# Tuning a minibinder against a cyanobacterial COQ10 START domain protein

The target is a coenzyme Q-binding protein COQ10 START domain-containing protein from unclassified Cyanobacteriota.

Target sequence: MRSLDGVRALLPVALLLAALNFTTEAKAQSVCCTESGALTGSILIDACPSIVFDAIKKSRYQEPDRRKVLSIQGNRVLLEESFVTLPIIGAATCQYEEVEVKNKRIDYSIVASKQFRKFEGAWELEPKQNGNSTLLKLTSQVDTFITVPFKKQITHASTRKDIRRRLNNIKHSIETSRQLSLAPSLTNH

Starting binder sequence: SEEEIEKILKRIESIFEQIREVKKKPERDIALLVYLFTQAMDQMIKLPGVSKDDEELLDILHDIVFGDDLDKFDPLVEELFLHLLEKVANN

A model of the two together, with the target as the first chain:
């Protein structure tokens, strides 16, 4: 690690870098805490709710080493997710159930985990631009059984990053699919 | 009080060097990384103007400690120290 003199010598460079705006990341930057203590982020996607909803469902299968669909019964999907390196707890698993309201929302809540006390939230799809775009919201509340200093702060930082990552992944998956197999082949089925 | 601030910043720098060494290992010791996170936070909140609930601070620190790209470590440390110095200067 640099000495304090090295830190001071780097301050002008750090100020210059801070003045540069890196705009390449999708703009799911605003994450707010709800009254219940859950965190909510949002991202605007240039696709109708049915396309966004299908992208969320497809995302269940995109990381098979980390996520498994255990069963599907009507609008209820049971999943298992494996977390390899989490702050506080390291490796963890969580079984959770998603309950779908087609093209409108998906609610999820914990079924079983040794590490998580809470793992719940909701995807919400709000039509915009006369239904040609979607404001996608993701709400998440996470708690673990582990007691460490600054647990709330660490957990919230992890949850903010996960919300941003998941929203950006949905937007990017739609943009990629759009380039490869444009509108005539993509239907709400 | 400037001398005290410099001592705290040196302790934080030392903690970041320990984090770097832990992250270089092929298997990450998560318990040790969490401990080092808490030690860094304990020092940072001693600085005037620095809050444990500062989300920007927490997001940067989280990336320093738990991020998976070691090439971003030094730029993140620079960003964090800039953030700390701004808080101290404005208090």
């Amino acid at each position: 690690m640099r000495s304090l003199d090295g830190v001071r010598a780097l301050l002008p460079v750090a100020l210059l870098l801070a003045a540069l705006n890196f705009t390449t990341e999708a703009k799911a930057q605003s994450v707010c805490c709800t009254e219940s203590g859950a965190l909510t982020g949002s991202i605007l996607i240039d696709a109708c709710p049915s396309i966004v909803f299908d992208a969320i469902k497809k995302s269940r299968y995109q990381e098979p080493d980390r996520r498994k669909v255990l069963s599907i019964q009507g609008n209820r999907v049971l999943l298992e997710e494996s977390f390899v390196t989490l702050p506080i707890i390291g490796a963890a698993t969580c079984q959770y159930e998603e309950v779908e309201v087609k093209n409108k929302r998906i609610d999820y809540s914990i079924v079983a985990s040794k590490q998580f006390r809470k793992f719940e939230g909701a995807w919400e799809l709000e039509p915009k631009q006369n239904g040609n775009s979607t404001l996608l919201k993701l709400t998440s509340q996470v708690d673990t059984f582990i007691t460490v200093p600054f647990k709330k702060q660490i957990t919230h930082a992890s949850t903010r990053k996960d919300i941003r990552r998941r929203l950006n992944n949905i937007k990017h998956s739609i943009e990629t699919s759009r380039q490869l197999s444009l509108a005539p082949s993509l239907t709400n089925h | 009080s400037e001398e005290e601030i410099e001592k705290i910043l040196k302790r934080i720098e030392s903690i970041f060097e320990q984090i770097r060494e832990v992250k270089k290992k092929p298997e990450r010791d998560i318990a040790l990384l969490v401990y080092l996170f808490t030690q860094a936070m304990d020092q940072m909140i001693k600085l005037p103007g620095v809050s444990k609930d500062d989300e920007e601070l927490l997001d940067i620190l989280h990336d320093i400690v738990f991020g998976d790209d070691l090439d971003k470590f030094d730029p993140l440390v620079e960003e964090l120290f800039l953030h700390l110095l701004e808080k101290v200067a404005n208090n």

All structures and outcomes here were computed by a prediction model, and none was confirmed by experiment.

## A binder loop and the target's N-terminus

The first design, K52->F, was predicted to bind far more weakly than the starting binder, which remained the parent (the best design so far). K52, in a binder loop, had rested against target F150. The phenylalanine met target I154 instead, in a different binding pose, so a greasier side chain did not simply improve the existing contact.

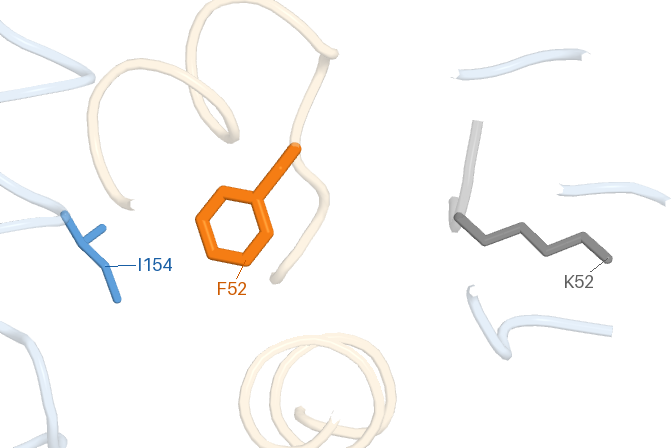
K52->F near target I154, with the parent laid onto the new pose; the old side chain is gray, the new one orange and target residues blue. The close-ups each come from a single predicted structure, whose polar contacts are dashed; the text follows the consensus of the predictions, so the two can differ.

E6->L + E17->K + E78->P scored far below the parent. In binder helix 1, E6 had formed a salt bridge with target R8 and E17 had touched target M1, while E78 in helix 4 had paired with target R2. None of the new residues held a steady contact, and the pose shifted. Lost charge pairs or a helix strained by proline could be responsible.

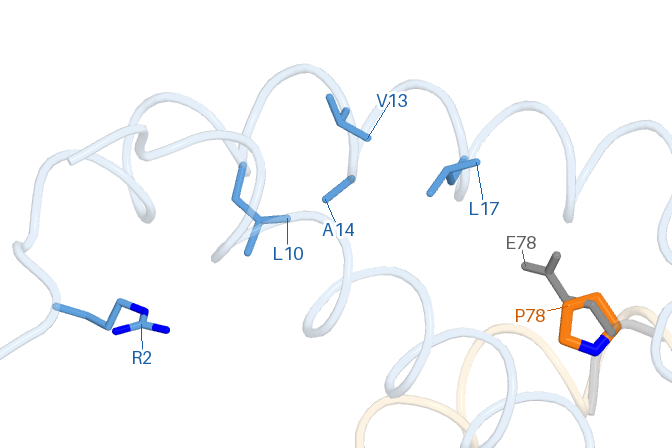
E78->P beside target R2, L10 and A14.

With E13->K alone, the modelled interaction got much weaker. E13, in binder helix 1, had lain against target M1 and S3 and hydrogen-bonded to the backbone of target L4. The variant could not be placed reliably, so the part played by that bond remained uncertain.

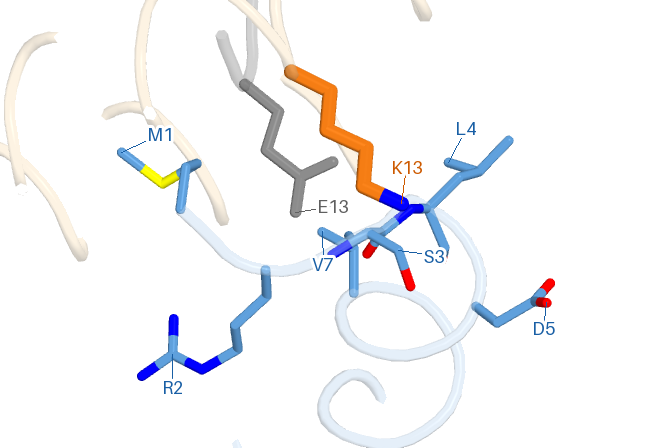
E13->K laid onto the parent's pose, near target M1, S3 and L4.

## Helix 3 and the surrounding positions

D59->G was predicted to bind much more weakly and had no dependable pose. D59, in binder helix 3, had formed salt bridges with target R160 and R164. Glycine removes the negative charge that suits this basic patch, and it also tends to loosen helices.

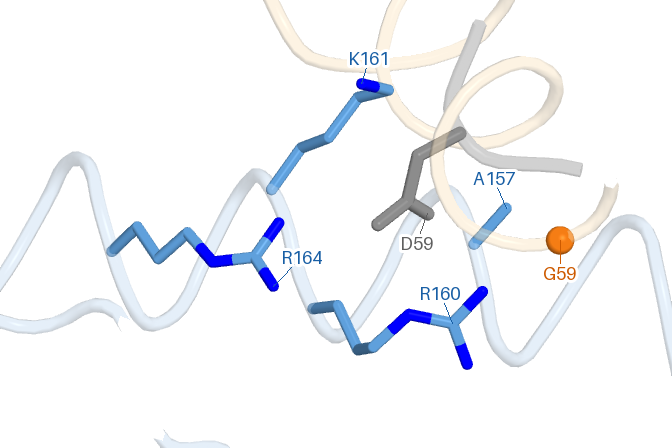
D59->G laid onto the parent's pose, facing target R160, K161 and R164.

E13->I + E17->K + I30->F also fell far below the parent. Besides altering the helix 1 contacts near target M1, it enlarged I30 in binder helix 2, which had nestled against target T85, I88 and G90. A ring might crowd that loop, but without a reliable pose no single replacement could be blamed.

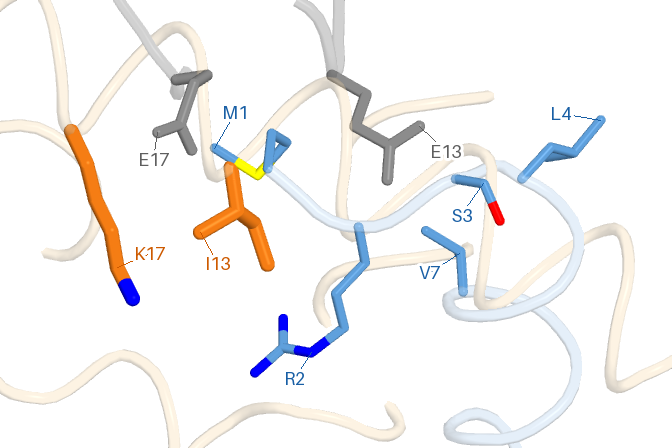
E13->I + E17->K laid onto the parent's pose, near target M1, S3 and L4.

For D53->S, the modelled interaction became far weaker and the placement uncertain. D53, in a binder loop, had hydrogen-bonded to target Q153. Serine can make such bonds too, but it is shorter and uncharged and may not have reached.

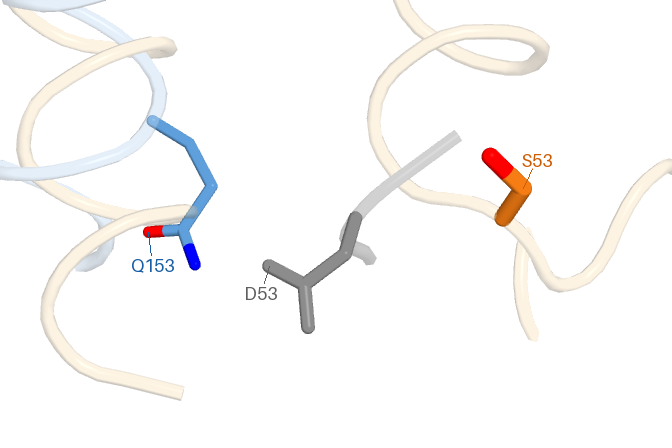
D53->S laid onto the parent's pose, beside target Q153.

D53->A + D59->E + F73->W scored far below the parent, with no trustworthy pose. Alanine cannot supply the side-chain bond to target Q153, and glutamate holds its charge farther out than the aspartate that had met target R160 and R164. F73, in binder helix 4, had made no steady contact. Any of the replacements could have contributed.

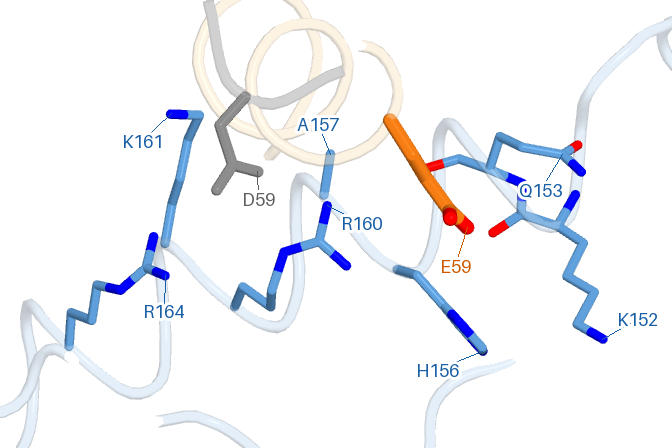
D59->E laid onto the parent's pose, near target R160, K161 and R164.

E13->K + L61->F + H62->F was predicted to bind more tightly and became the new parent. In binder helix 3, H62 had sat among target P87, A157, S158 and K161, hydrogen-bonding to S158. F62 kept those neighbours without the bond, and its nonpolar ring plausibly suited the proline, alanine and lysine's hydrocarbon stem. Position 61 made no steady contact before or after, while binder positions 10 and 13 lost theirs with the target's N-terminus.

Since E13->K alone had scored far lower, the gain probably involved one or both phenylalanines, though neither was tested separately. A replacement that is costly alone can be tolerated in company.

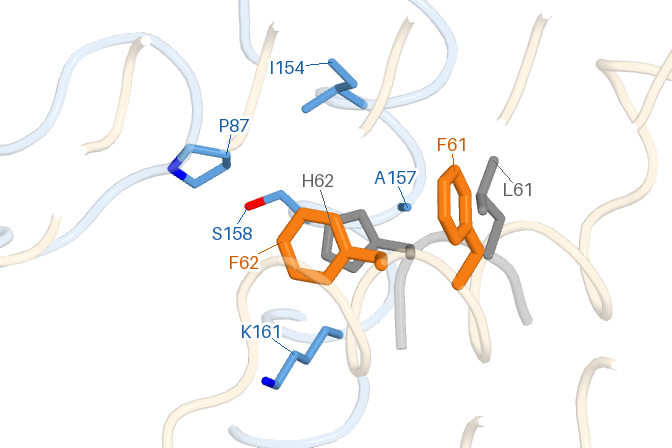
H62->F + L61->F with target P87, I154, A157, S158 and K161.

F62->Y scored far below this new parent and yielded no reliable pose. Tyrosine adds only a hydroxyl to the ring that had fitted between target P87 and A157. The site had accepted polar histidine, so the extra length is a likelier problem than polarity alone.

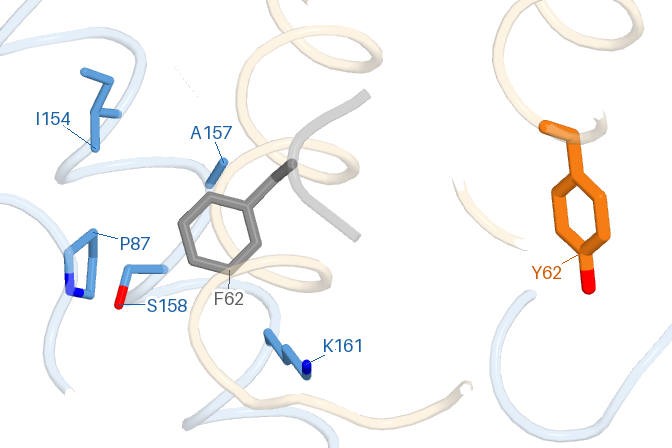
F62->Y laid onto the parent's pose, among target P87, A157, S158 and K161.

## Helix 4, the loops and the edges of helix 3

E78->V was predicted to bind far more weakly. In this parent, binder E78 no longer touched the target steadily. The valine met target I88 and P149 in a different pose, suggesting that an exposed hydrophobic group had encouraged a competing arrangement.

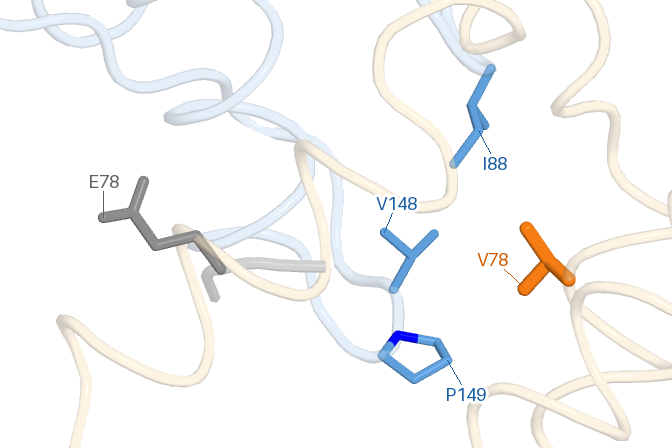
E78->V near target I88, V148 and P149, with the parent laid onto the new pose.

The modelled interaction got weaker with D68->P, though less drastically. Neither residue at this binder loop position held a steady target contact, so contacts did not explain the drop. The pose shifted, perhaps because proline restricted the loop after helix 3.

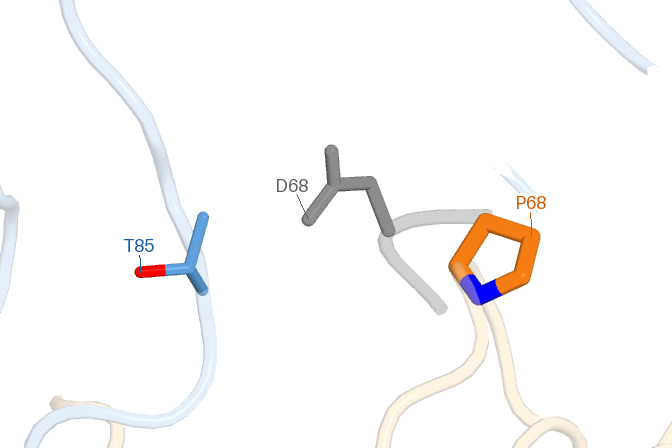
D68->P with target T85.

E55->F came in far below the parent, its placement unresolved. E55, in binder helix 3, had leaned on target R160 and formed a salt bridge with it. An aromatic ring can stack on arginine, but here it apparently could not stand in for the charge pair.

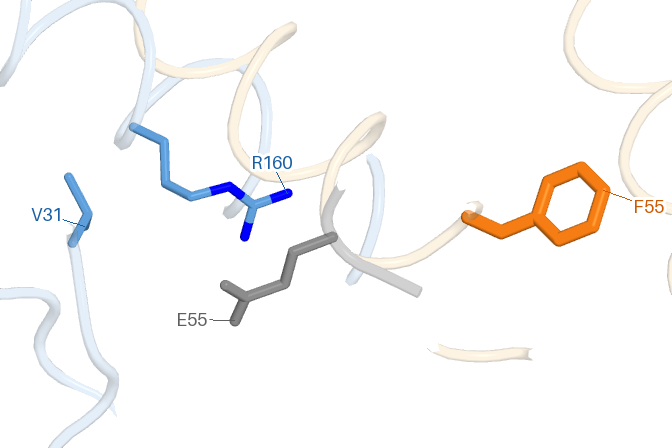
E55->F laid onto the parent's pose, near target V31 and R160.

K52->D + E55->K + D74->P was predicted to bind much more weakly, again without a dependable pose. Aspartate lacks the long stem with which binder K52 had met target F150, and lysine at 55 would repel target R160. Proline might also disturb binder helix 4, where D74 had made no steady contact. These effects could not be separated.

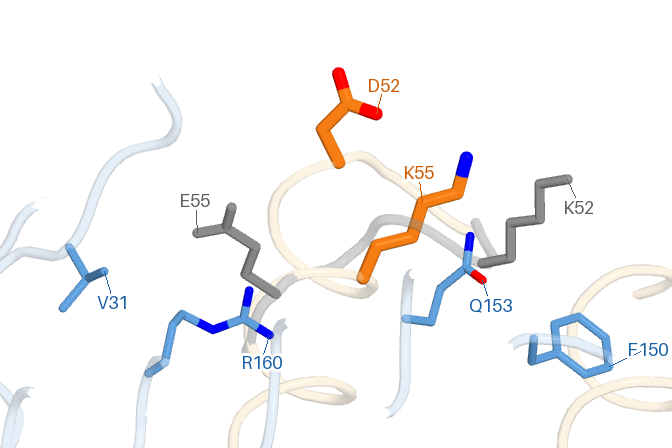
E55->K + K52->D laid onto the parent's pose, near target F150, Q153 and R160.

With E17->Q + D59->E + F66->S, the modelled interaction was far weaker and the pose uncertain. Binder E17 had no steady contact in this parent, but D59 had paired with target R160 and R164, and F66 in helix 3 had covered target P87. Losing that ring, lengthening the acid, or both could explain the drop.

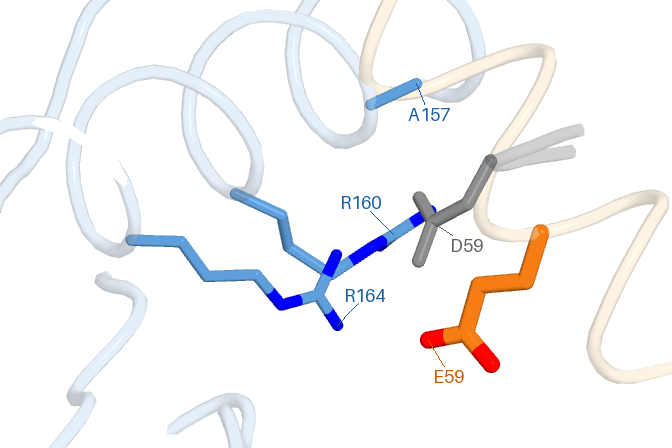
D59->E laid onto the parent's pose, facing target A157, R160 and R164.

## Helices 2 and 3

V34->T scored above the parent and took its place. V34, in binder helix 2, had only grazed target I88. Threonine settled against I88 and hydrogen-bonded to its backbone, while the pose shifted and binder I30 picked up contacts with target T85 and G90. Threonine is shaped like valine but carries a hydroxyl, which probably let it satisfy an exposed backbone group on this loop without adding bulk.

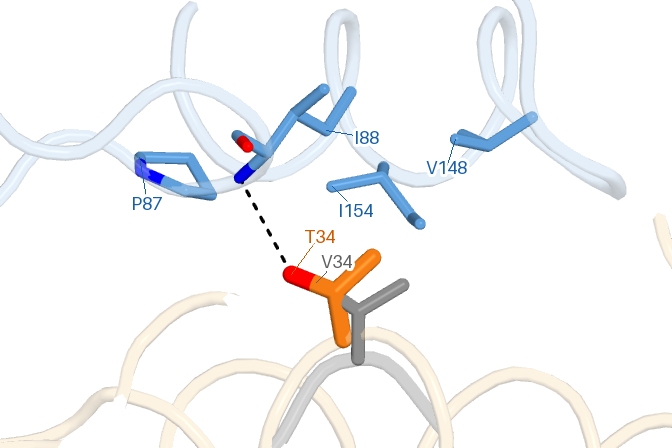
V34->T with target P87, I88, V148 and I154.

D59->F was predicted to bind far more weakly than the T34 parent and could not be placed reliably. It removed the binder's acid facing target R160 and R164. Phenylalanine is comfortable in helices, unlike the glycine tried earlier, so lost charge pairing was the simplest explanation for both results.

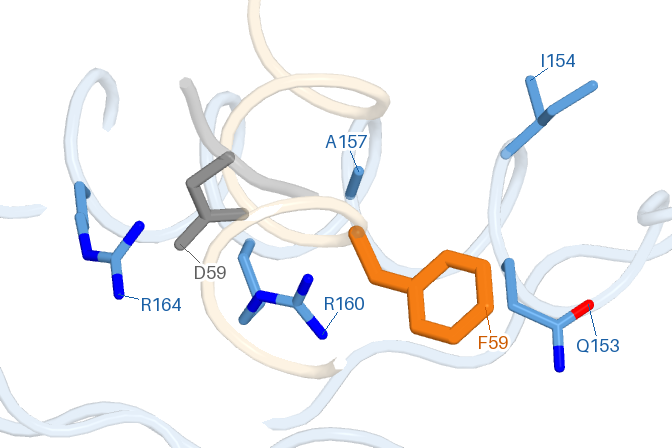
D59->F laid onto the parent's pose, near target A157, R160 and R164.

## What this target wants from a binder

The best design carried E13->K + V34->T + L61->F + H62->F. It scored far above the starting binder, and its interface was predicted with confidence.

Final binder sequence: SEEEIEKILKRIKSIFEQIREVKKKPERDIALLTYLFTQAMDQMIKLPGVSKDDEELLDIFFDIVFGDDLDKFDPLVEELFLHLLEKVANN

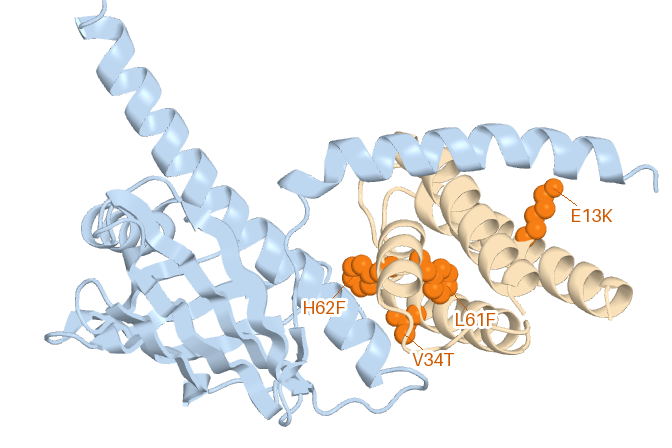
The final complex, with the target pale blue, the binder pale orange and side chains that differ from the start as orange spheres.

The predictions favored an interface carried by binder helices 2 and 3 and the loop between them, with no steady contacts left from helices 1 and 4. Against the target's T85–G90 loop, they favored threonine at binder position 34 for a backbone hydrogen bond, supported by I30. Binder F62 and F66 provided nonpolar cover for target P87, and binder F37 met target I154. Binder T38, M41, D42, I45 and K52 gathered around target F150, although of these only K52 was varied.

On the polar side, the predictions favored keeping binder D53 for target Q153, and the acids E55 and D59 for the target's R160 and R164 patch. Binder D63 also paired with target K161 but was never replaced. They disfavored removing those tested acids, extending F62 to tyrosine, placing proline at binder position 68, and adding hydrophobic residues at binder positions 52 or 78, where new contacts came with a different pose and weaker predicted binding.